# Designing a nanobody against a CID domain-containing protein

The target is a CID domain-containing protein from Mesangiospermae.

Target sequence: MSTGFSAEIFVQKLAKLNIAQQSIETLSHWCIFHHRCCQEVVDIWNKDFHSAPQERKISLLYLANDIMQNSKKDGMRYIHEFLKVIAAALDDLFTNGDDFGRNVVKRLVRETYSCFYYLIL

Starting nanobody, numbered sequentially along its chain: QVQLQESGGGLVQAGGSLRLSCAVSGSDIIILLTDWYRQAPGKQRELVASLLRNGPGKYADSVKGRFTITRDNAKNTVYLQMNSLKPEDTAVYYCHATTVSRSDLSVLRSYWGQGTQVTVSS

All structures and binding outcomes here are computational predictions, and none comes from an experiment.

## Round 1: L33F/R53K/L105V

Binder L33 (CDR1) packs against target H80, L83 and K84. R53 (CDR2) touches target L119 and hydrogen-bonds to its backbone, while L105 (CDR3) meets target Y113 and I120. What does L33F/R53K/L105V do?

Result: Predicted affinity falls sharply, and the model cannot place the binder reliably. Phenylalanine may crowd its site, or the shorter lysine and valine may lose their reach. The starting design remains the parent sequence.

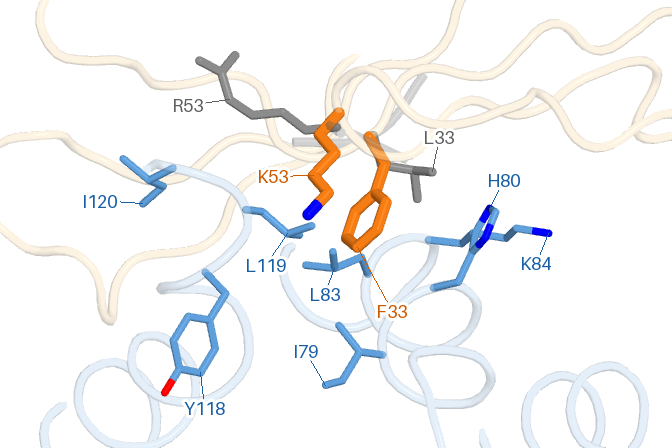
L33F and R53K are overlaid on the parent's pose near target H80, L83, K84 and L119, with old side chains gray, new ones orange and target residues blue. Throughout, dashed lines are the polar contacts of just the one model drawn; the text goes by what most predictions agree on, which may be fewer bonds.

## Round 2: K58N

Binder K58 in CDR2 rests against target H80. How does K58N change predicted binding?

Result: It improves. N58 keeps the contact and adds a hydrogen bond to H80, suggesting that a neutral amide suits this histidine better than a long, charged lysine. K58N joins the parent sequence.

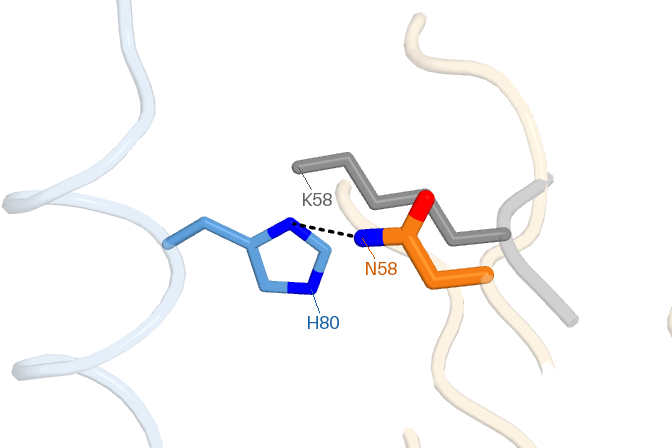
K58N is shown beside target H80.

## Round 3: L33A/N54G/T98A

Binder L33 lies against target L83 and K84. N54 (CDR2) and T98 (CDR3) hydrogen-bond to the backbone of target L119 and L83, respectively. What follows from L33A/N54G/T98A?

Result: The predicted loss is large, with no dependable pose, and the set is dropped. Less packing and the removal of hydrogen-bonding side chains could both contribute.

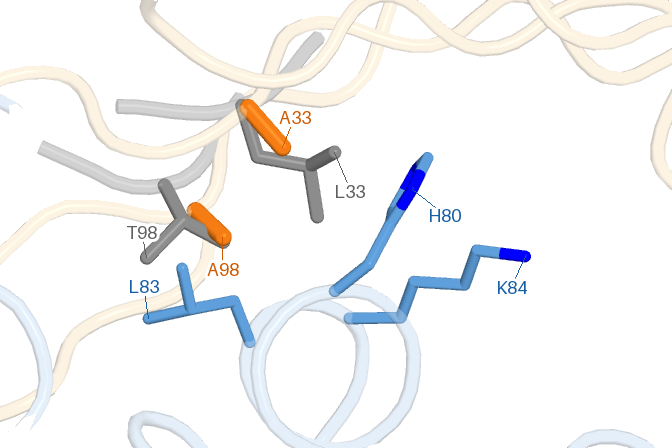
L33A and T98A are overlaid on the parent's pose near target H80, L83 and K84.

## Round 4: G55M/N58Q/S106P

Binder G55 (CDR2) has no consistent target contact, N58 hydrogen-bonds to target H80, and S106 (CDR3) only grazes target V109. How does G55M/N58Q/S106P fare?

Result: Predicted affinity rises, and all three are kept. M55 reaches target M76, and P106 packs against target V109, R110 and Y113. Q58 still touches H80, here without the hydrogen bond. Binder L33 gains contact with target H80, and binder L108 replaces L32 against target L83. The added nonpolar packing probably helps, and proline may steady the loop, but no single substitution can take the credit.

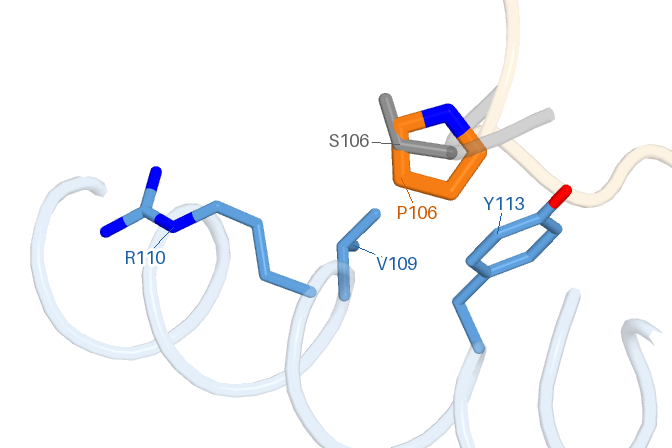
S106P is shown with target V109, R110 and Y113.

## Round 5: N54G

Binder N54 hydrogen-bonds to the backbone of target L119. What does N54G do by itself?

Result: By the model, the variant is more likely to bind, and it becomes the parent sequence. G54 makes no lasting contact, but binder L32 trades target I120 for L83 and L119, and binder R53 picks up I120. Glycine's flexibility may let its neighbors settle, outweighing the lost bond. N54G is thus unlikely to explain round 3.

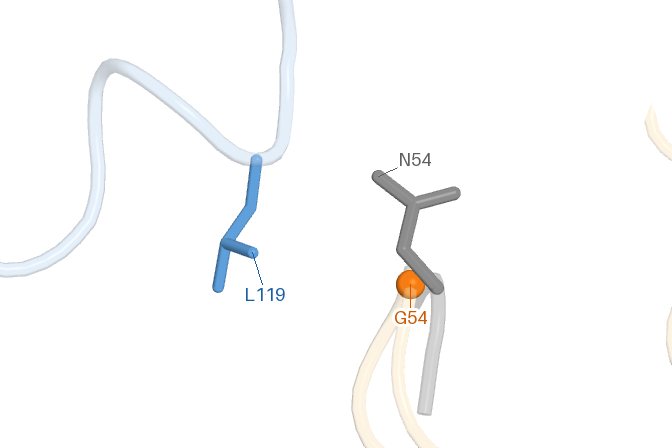
N54G is shown near target L119.

## Round 6: S50N/L52T/T98Y

In CDR2, binder S50 hydrogen-bonds to target H80, and L52 touches target H80 and L119. Binder T98 bonds to the backbone of target L83. What is the effect of S50N/L52T/T98Y?

Result: Predicted binding is greatly reduced, no convincing pose emerges, and the parent sequence stays. Larger residues may not fit where the small hydroxyl side chains bond, and threonine offers less nonpolar surface than leucine.

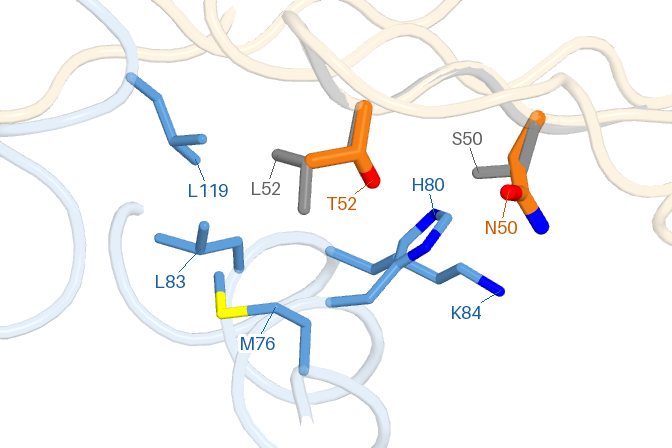
L52T and S50N are overlaid on the parent's pose near target M76, H80 and L119.

## Round 7: L33F/D35L/L52R

Binder L33 and L52 both touch target H80, with L33 also on L83 and K84, and L52 on L119. Binder D35 (CDR1) sits against target K84. How does L33F/D35L/L52R compare?

Result: The model finds it far less likely to bind and gives no reliable pose, so it is set aside. Removing an acid beside a lysine, putting charge on a leucine contact and enlarging residue 33 are all plausible causes.

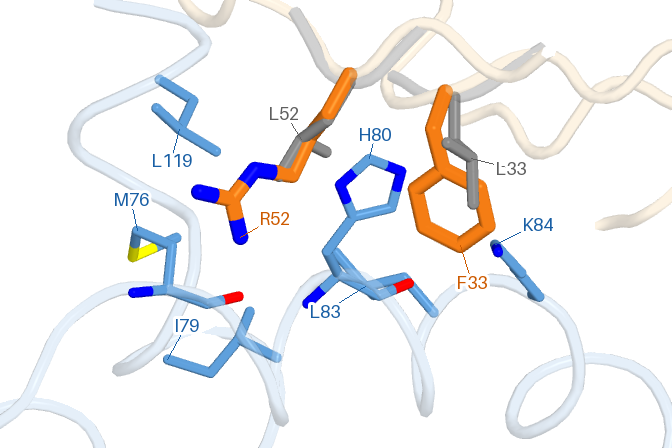
L52R and L33F are overlaid on the parent's pose near target H80, L83, K84 and L119.

## Round 8: L32Y

Binder L32 in CDR1 nestles among target L83, F116 and L119. What happens with L32Y?

Result: Predicted affinity drops steeply and the pose becomes uncertain. This hydrophobic patch seems to suit a compact nonpolar side chain better than a large ring with a polar tip. L32 stays.

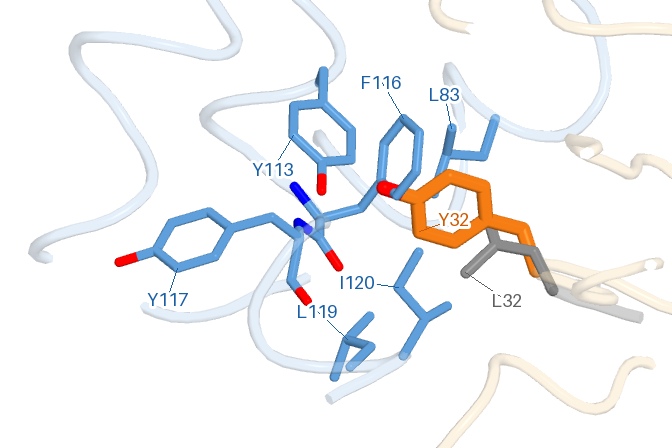
L32Y is overlaid on the parent's pose near target L83, F116 and L119.

## Round 9: I30E/P106L/R109D

Binder I30 (CDR1) touches target I120, and P106 lies against target V109, R110 and Y113. Binder R109 (CDR3) brushes target A87. What does I30E/P106L/R109D bring?

Result: A large predicted loss follows, without a trustworthy pose, and none is kept. Acids beside nonpolar target residues may be costly, as may giving up proline's rigidity.

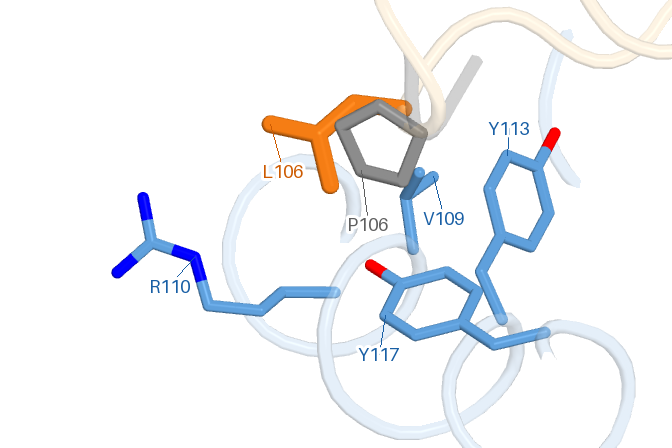
P106L is shown with target V109, R110 and Y113.

## Round 10: L108G

Binder L108 in CDR3 packs against target L83, A87 and F116. How does the model respond to L108G?

Result: Predicted binding is much reduced, and the binder has no settled placement. Glycine probably leaves a gap on this hydrophobic surface and may loosen the loop. L108 is retained.

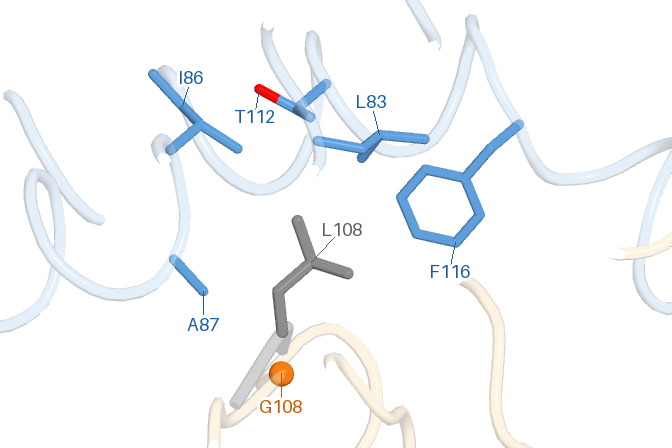
L108G is overlaid on the parent's pose near target L83, A87 and F116.

## Round 11: H96I/V100I/L105F

In CDR3, binder H96 lightly touches target K84, V100 meets target F116 and I120, and L105 rests on target Y113. What comes of H96I/V100I/L105F?

Result: The variant is much less likely to bind, by the model, and is discarded with its pose unresolved. The larger residues at 100 and 105 may not fit, though the loss of polar H96 could matter too.

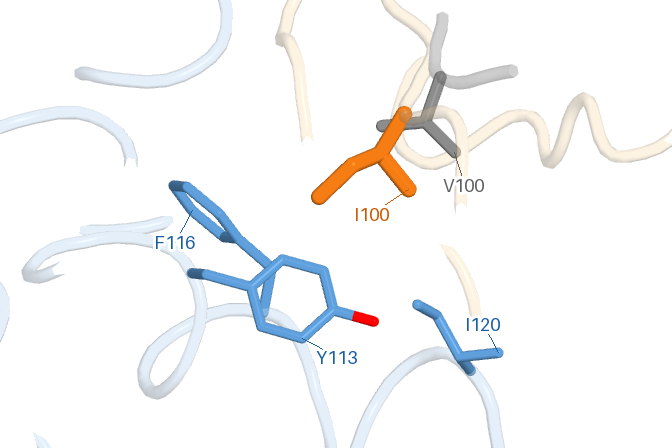
V100I is shown with target Y113, F116 and I120.

## Round 12: L52Y/R53Y/L108W

Binder L52 touches target H80 and L119, R53 bonds to the target L119 backbone and touches I120, and L108 covers target L83, A87 and F116. What does L52Y/R53Y/L108W do?

Result: Predicted affinity falls a long way, with no credible pose. Three large rings may overfill sites shaped around slimmer side chains. The parent sequence stands.

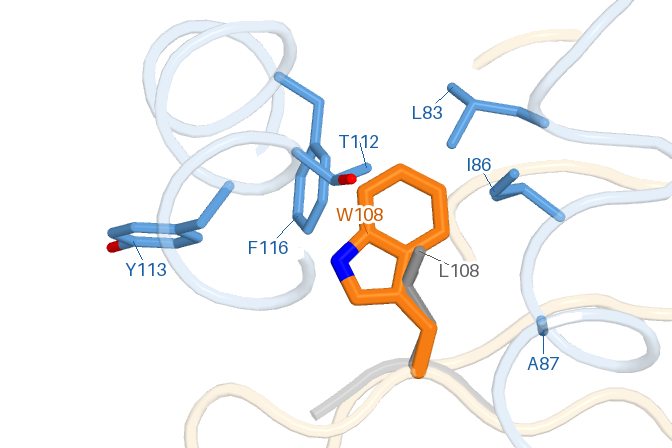
L108W is overlaid on the parent's pose near target L83, A87 and F116.

## Round 13: R102K

Binder R102 in CDR3 makes only glancing contact with target I120. How does R102K fare?

Result: Predicted binding is reduced, so R102 stays. K102 has no persistent contact, and binder V100 gains target Y113. However, binder P106 loses target V109 and R110, and Q58 loses a hydrogen bond to target H80 seen in the current parent. Arginine may support the loop's shape, but its own slight contact does not explain these changes.

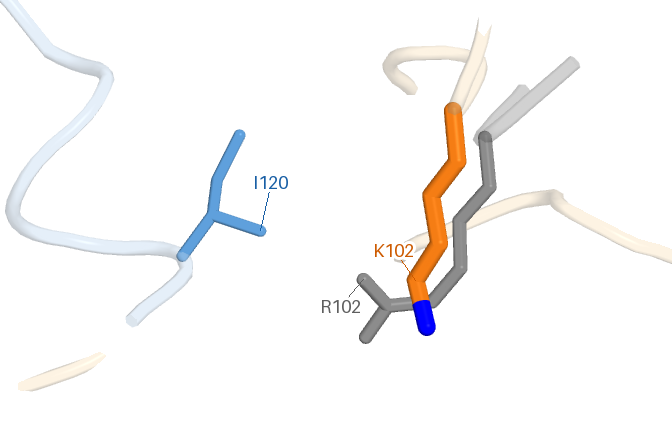
R102K is shown near target I120.

## Round 14: R53P/L108I/S110A

Binder R53 engages target I120 and the L119 backbone, and L108 sits on target L83, A87 and F116. Binder S110 (CDR3) skims target A87 and A88. What follows from R53P/L108I/S110A?

Result: The model predicts a large loss and cannot settle on a pose, so the set is dropped. Proline may distort CDR2 and cost the hydrogen bond, while isoleucine branches differently from leucine. Their effects cannot be separated from that of S110A.

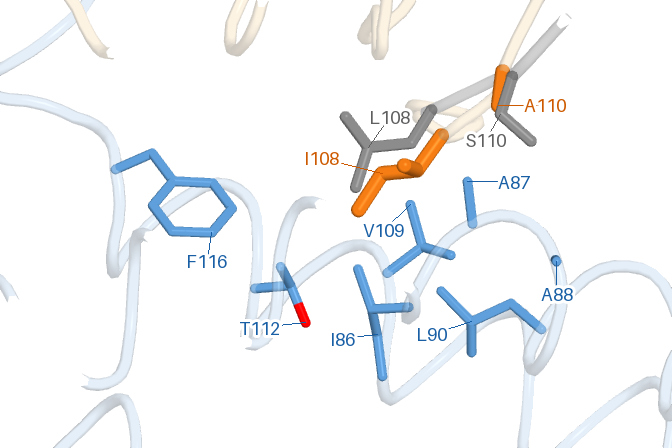
L108I and S110A are shown with target A87, A88 and F116.

## Round 15: L33A

Binder L33 spans target H80, L83 and K84. What does L33A do alone?

Result: Predicted affinity plunges, leaving no reliable pose, and L33 stays. Alanine is probably too short to bridge these residues. This substitution could by itself account for round 3, which leaves the effect of T98A unknown.

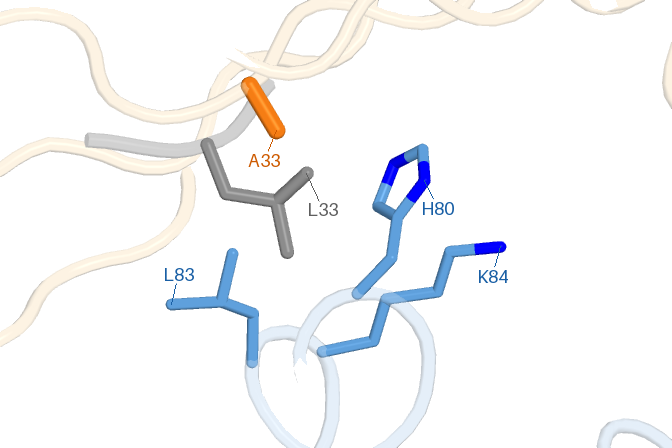
L33A is shown with target H80, L83 and K84.

## Round 16: L32K/Q58H/L108G

Binder L32 and L108 share target L83 and F116, with L32 also on L119 and L108 on A87. Binder Q58 touches and hydrogen-bonds to target H80. How does L32K/Q58H/L108G compare?

Result: Predicted binding is severely reduced, with no clear placement, and nothing is carried forward. L108G already does this alone. Lysine probably suits the hydrophobic patch poorly, but neither L32K nor Q58H can be judged here.

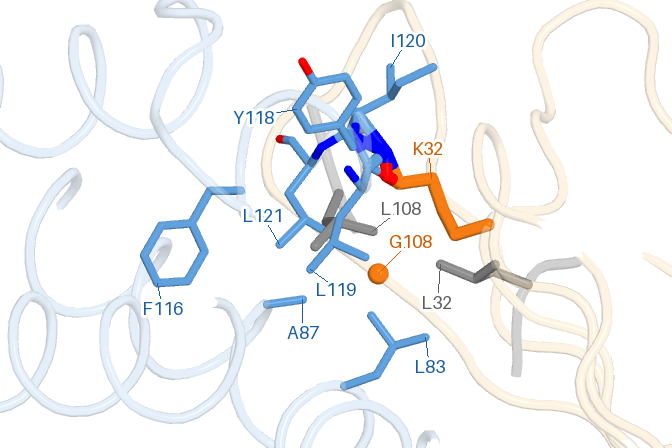
L32K and L108G are shown with target L83, A87, F116 and L119.

## Round 17: S110D

Binder S110 lies at the fringe of target A87 and A88. What is the effect of S110D?

Result: By the model, binding becomes far less likely and the pose is in doubt, so S110 stays. Serine's faint contacts do not explain so large a change, though the nearby alanines offer nothing to offset aspartate's charge.

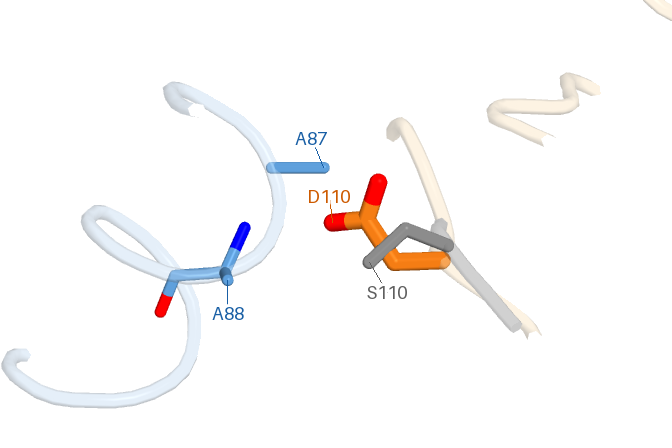
S110D is overlaid on the parent's pose near target A87 and A88.

## Round 18: R53L/T99V/V100A

Binder R53 bonds to the target L119 backbone and touches I120. T99 (CDR3) has no regular target contact, and V100 packs against target F116 and I120. What happens with R53L/T99V/V100A?

Result: The predicted loss is large, no dependable pose is found, and the parent sequence is retained. Leucine lacks arginine's hydrogen-bonding groups and alanine covers less surface than valine, but neither is tested alone.

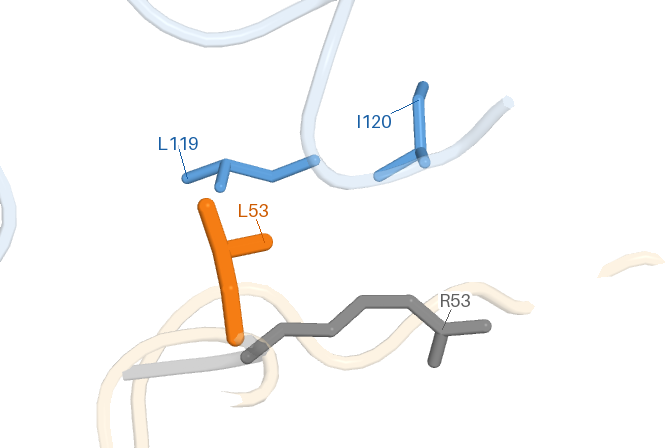
R53L is overlaid on the parent's pose near target L119 and I120.

## What the predictions favor

The best design comes from round 5 and carries N54G/G55M/K58Q/S106P relative to the start. Its predicted binding is greatly improved, and the model is confident in its interface.

Final sequence: QVQLQESGGGLVQAGGSLRLSCAVSGSDIIILLTDWYRQAPGKQRELVASLLRGMPGQYADSVKGRFTITRDNAKNTVYLQMNSLKPEDTAVYYCHATTVSRSDLPVLRSYWGQGTQVTVSS

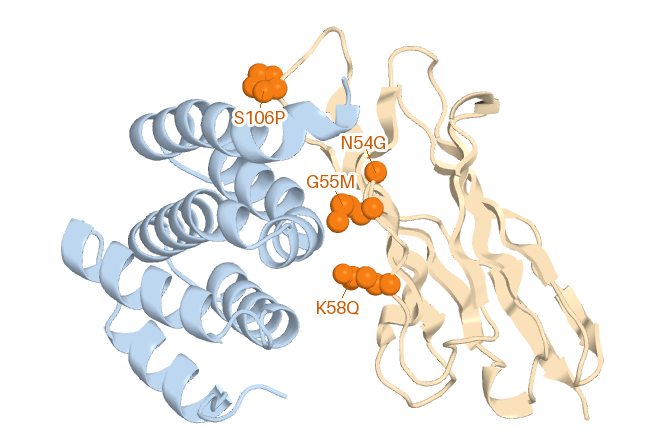
The final complex is shown with the target pale blue, the binder pale orange and side chains that differ from the start as orange spheres.

The predictions favor closely fitting aliphatic side chains on the target's largely helical site. Binder L32 and L108 share target L83 and F116, and L33 spans target H80, L83 and K84. Single substitutions support each of these leucines. Binder I30, L52, V100 and L105 extend the packing over target Y113, F116, L119 and I120, though they are changed only in combinations.

Around target H80, the model favors neutral polar partners: serine at binder position 50 and an amide at 58. Binder R53 and T98 hydrogen-bond to the target backbone, and D35 sits by target K84. At the edges, methionine at 55 and proline at 106 add packing as part of one favorable set, while glycine at 54 appears to help its neighbors fit.

The substitutions to avoid, by these predictions, are shrinking binder L33 or L108, tyrosine at 32, lysine at 102 and aspartate at 110. Sets that put large rings or new charges on the nonpolar contacts also fare poorly, although their individual effects remain uncertain.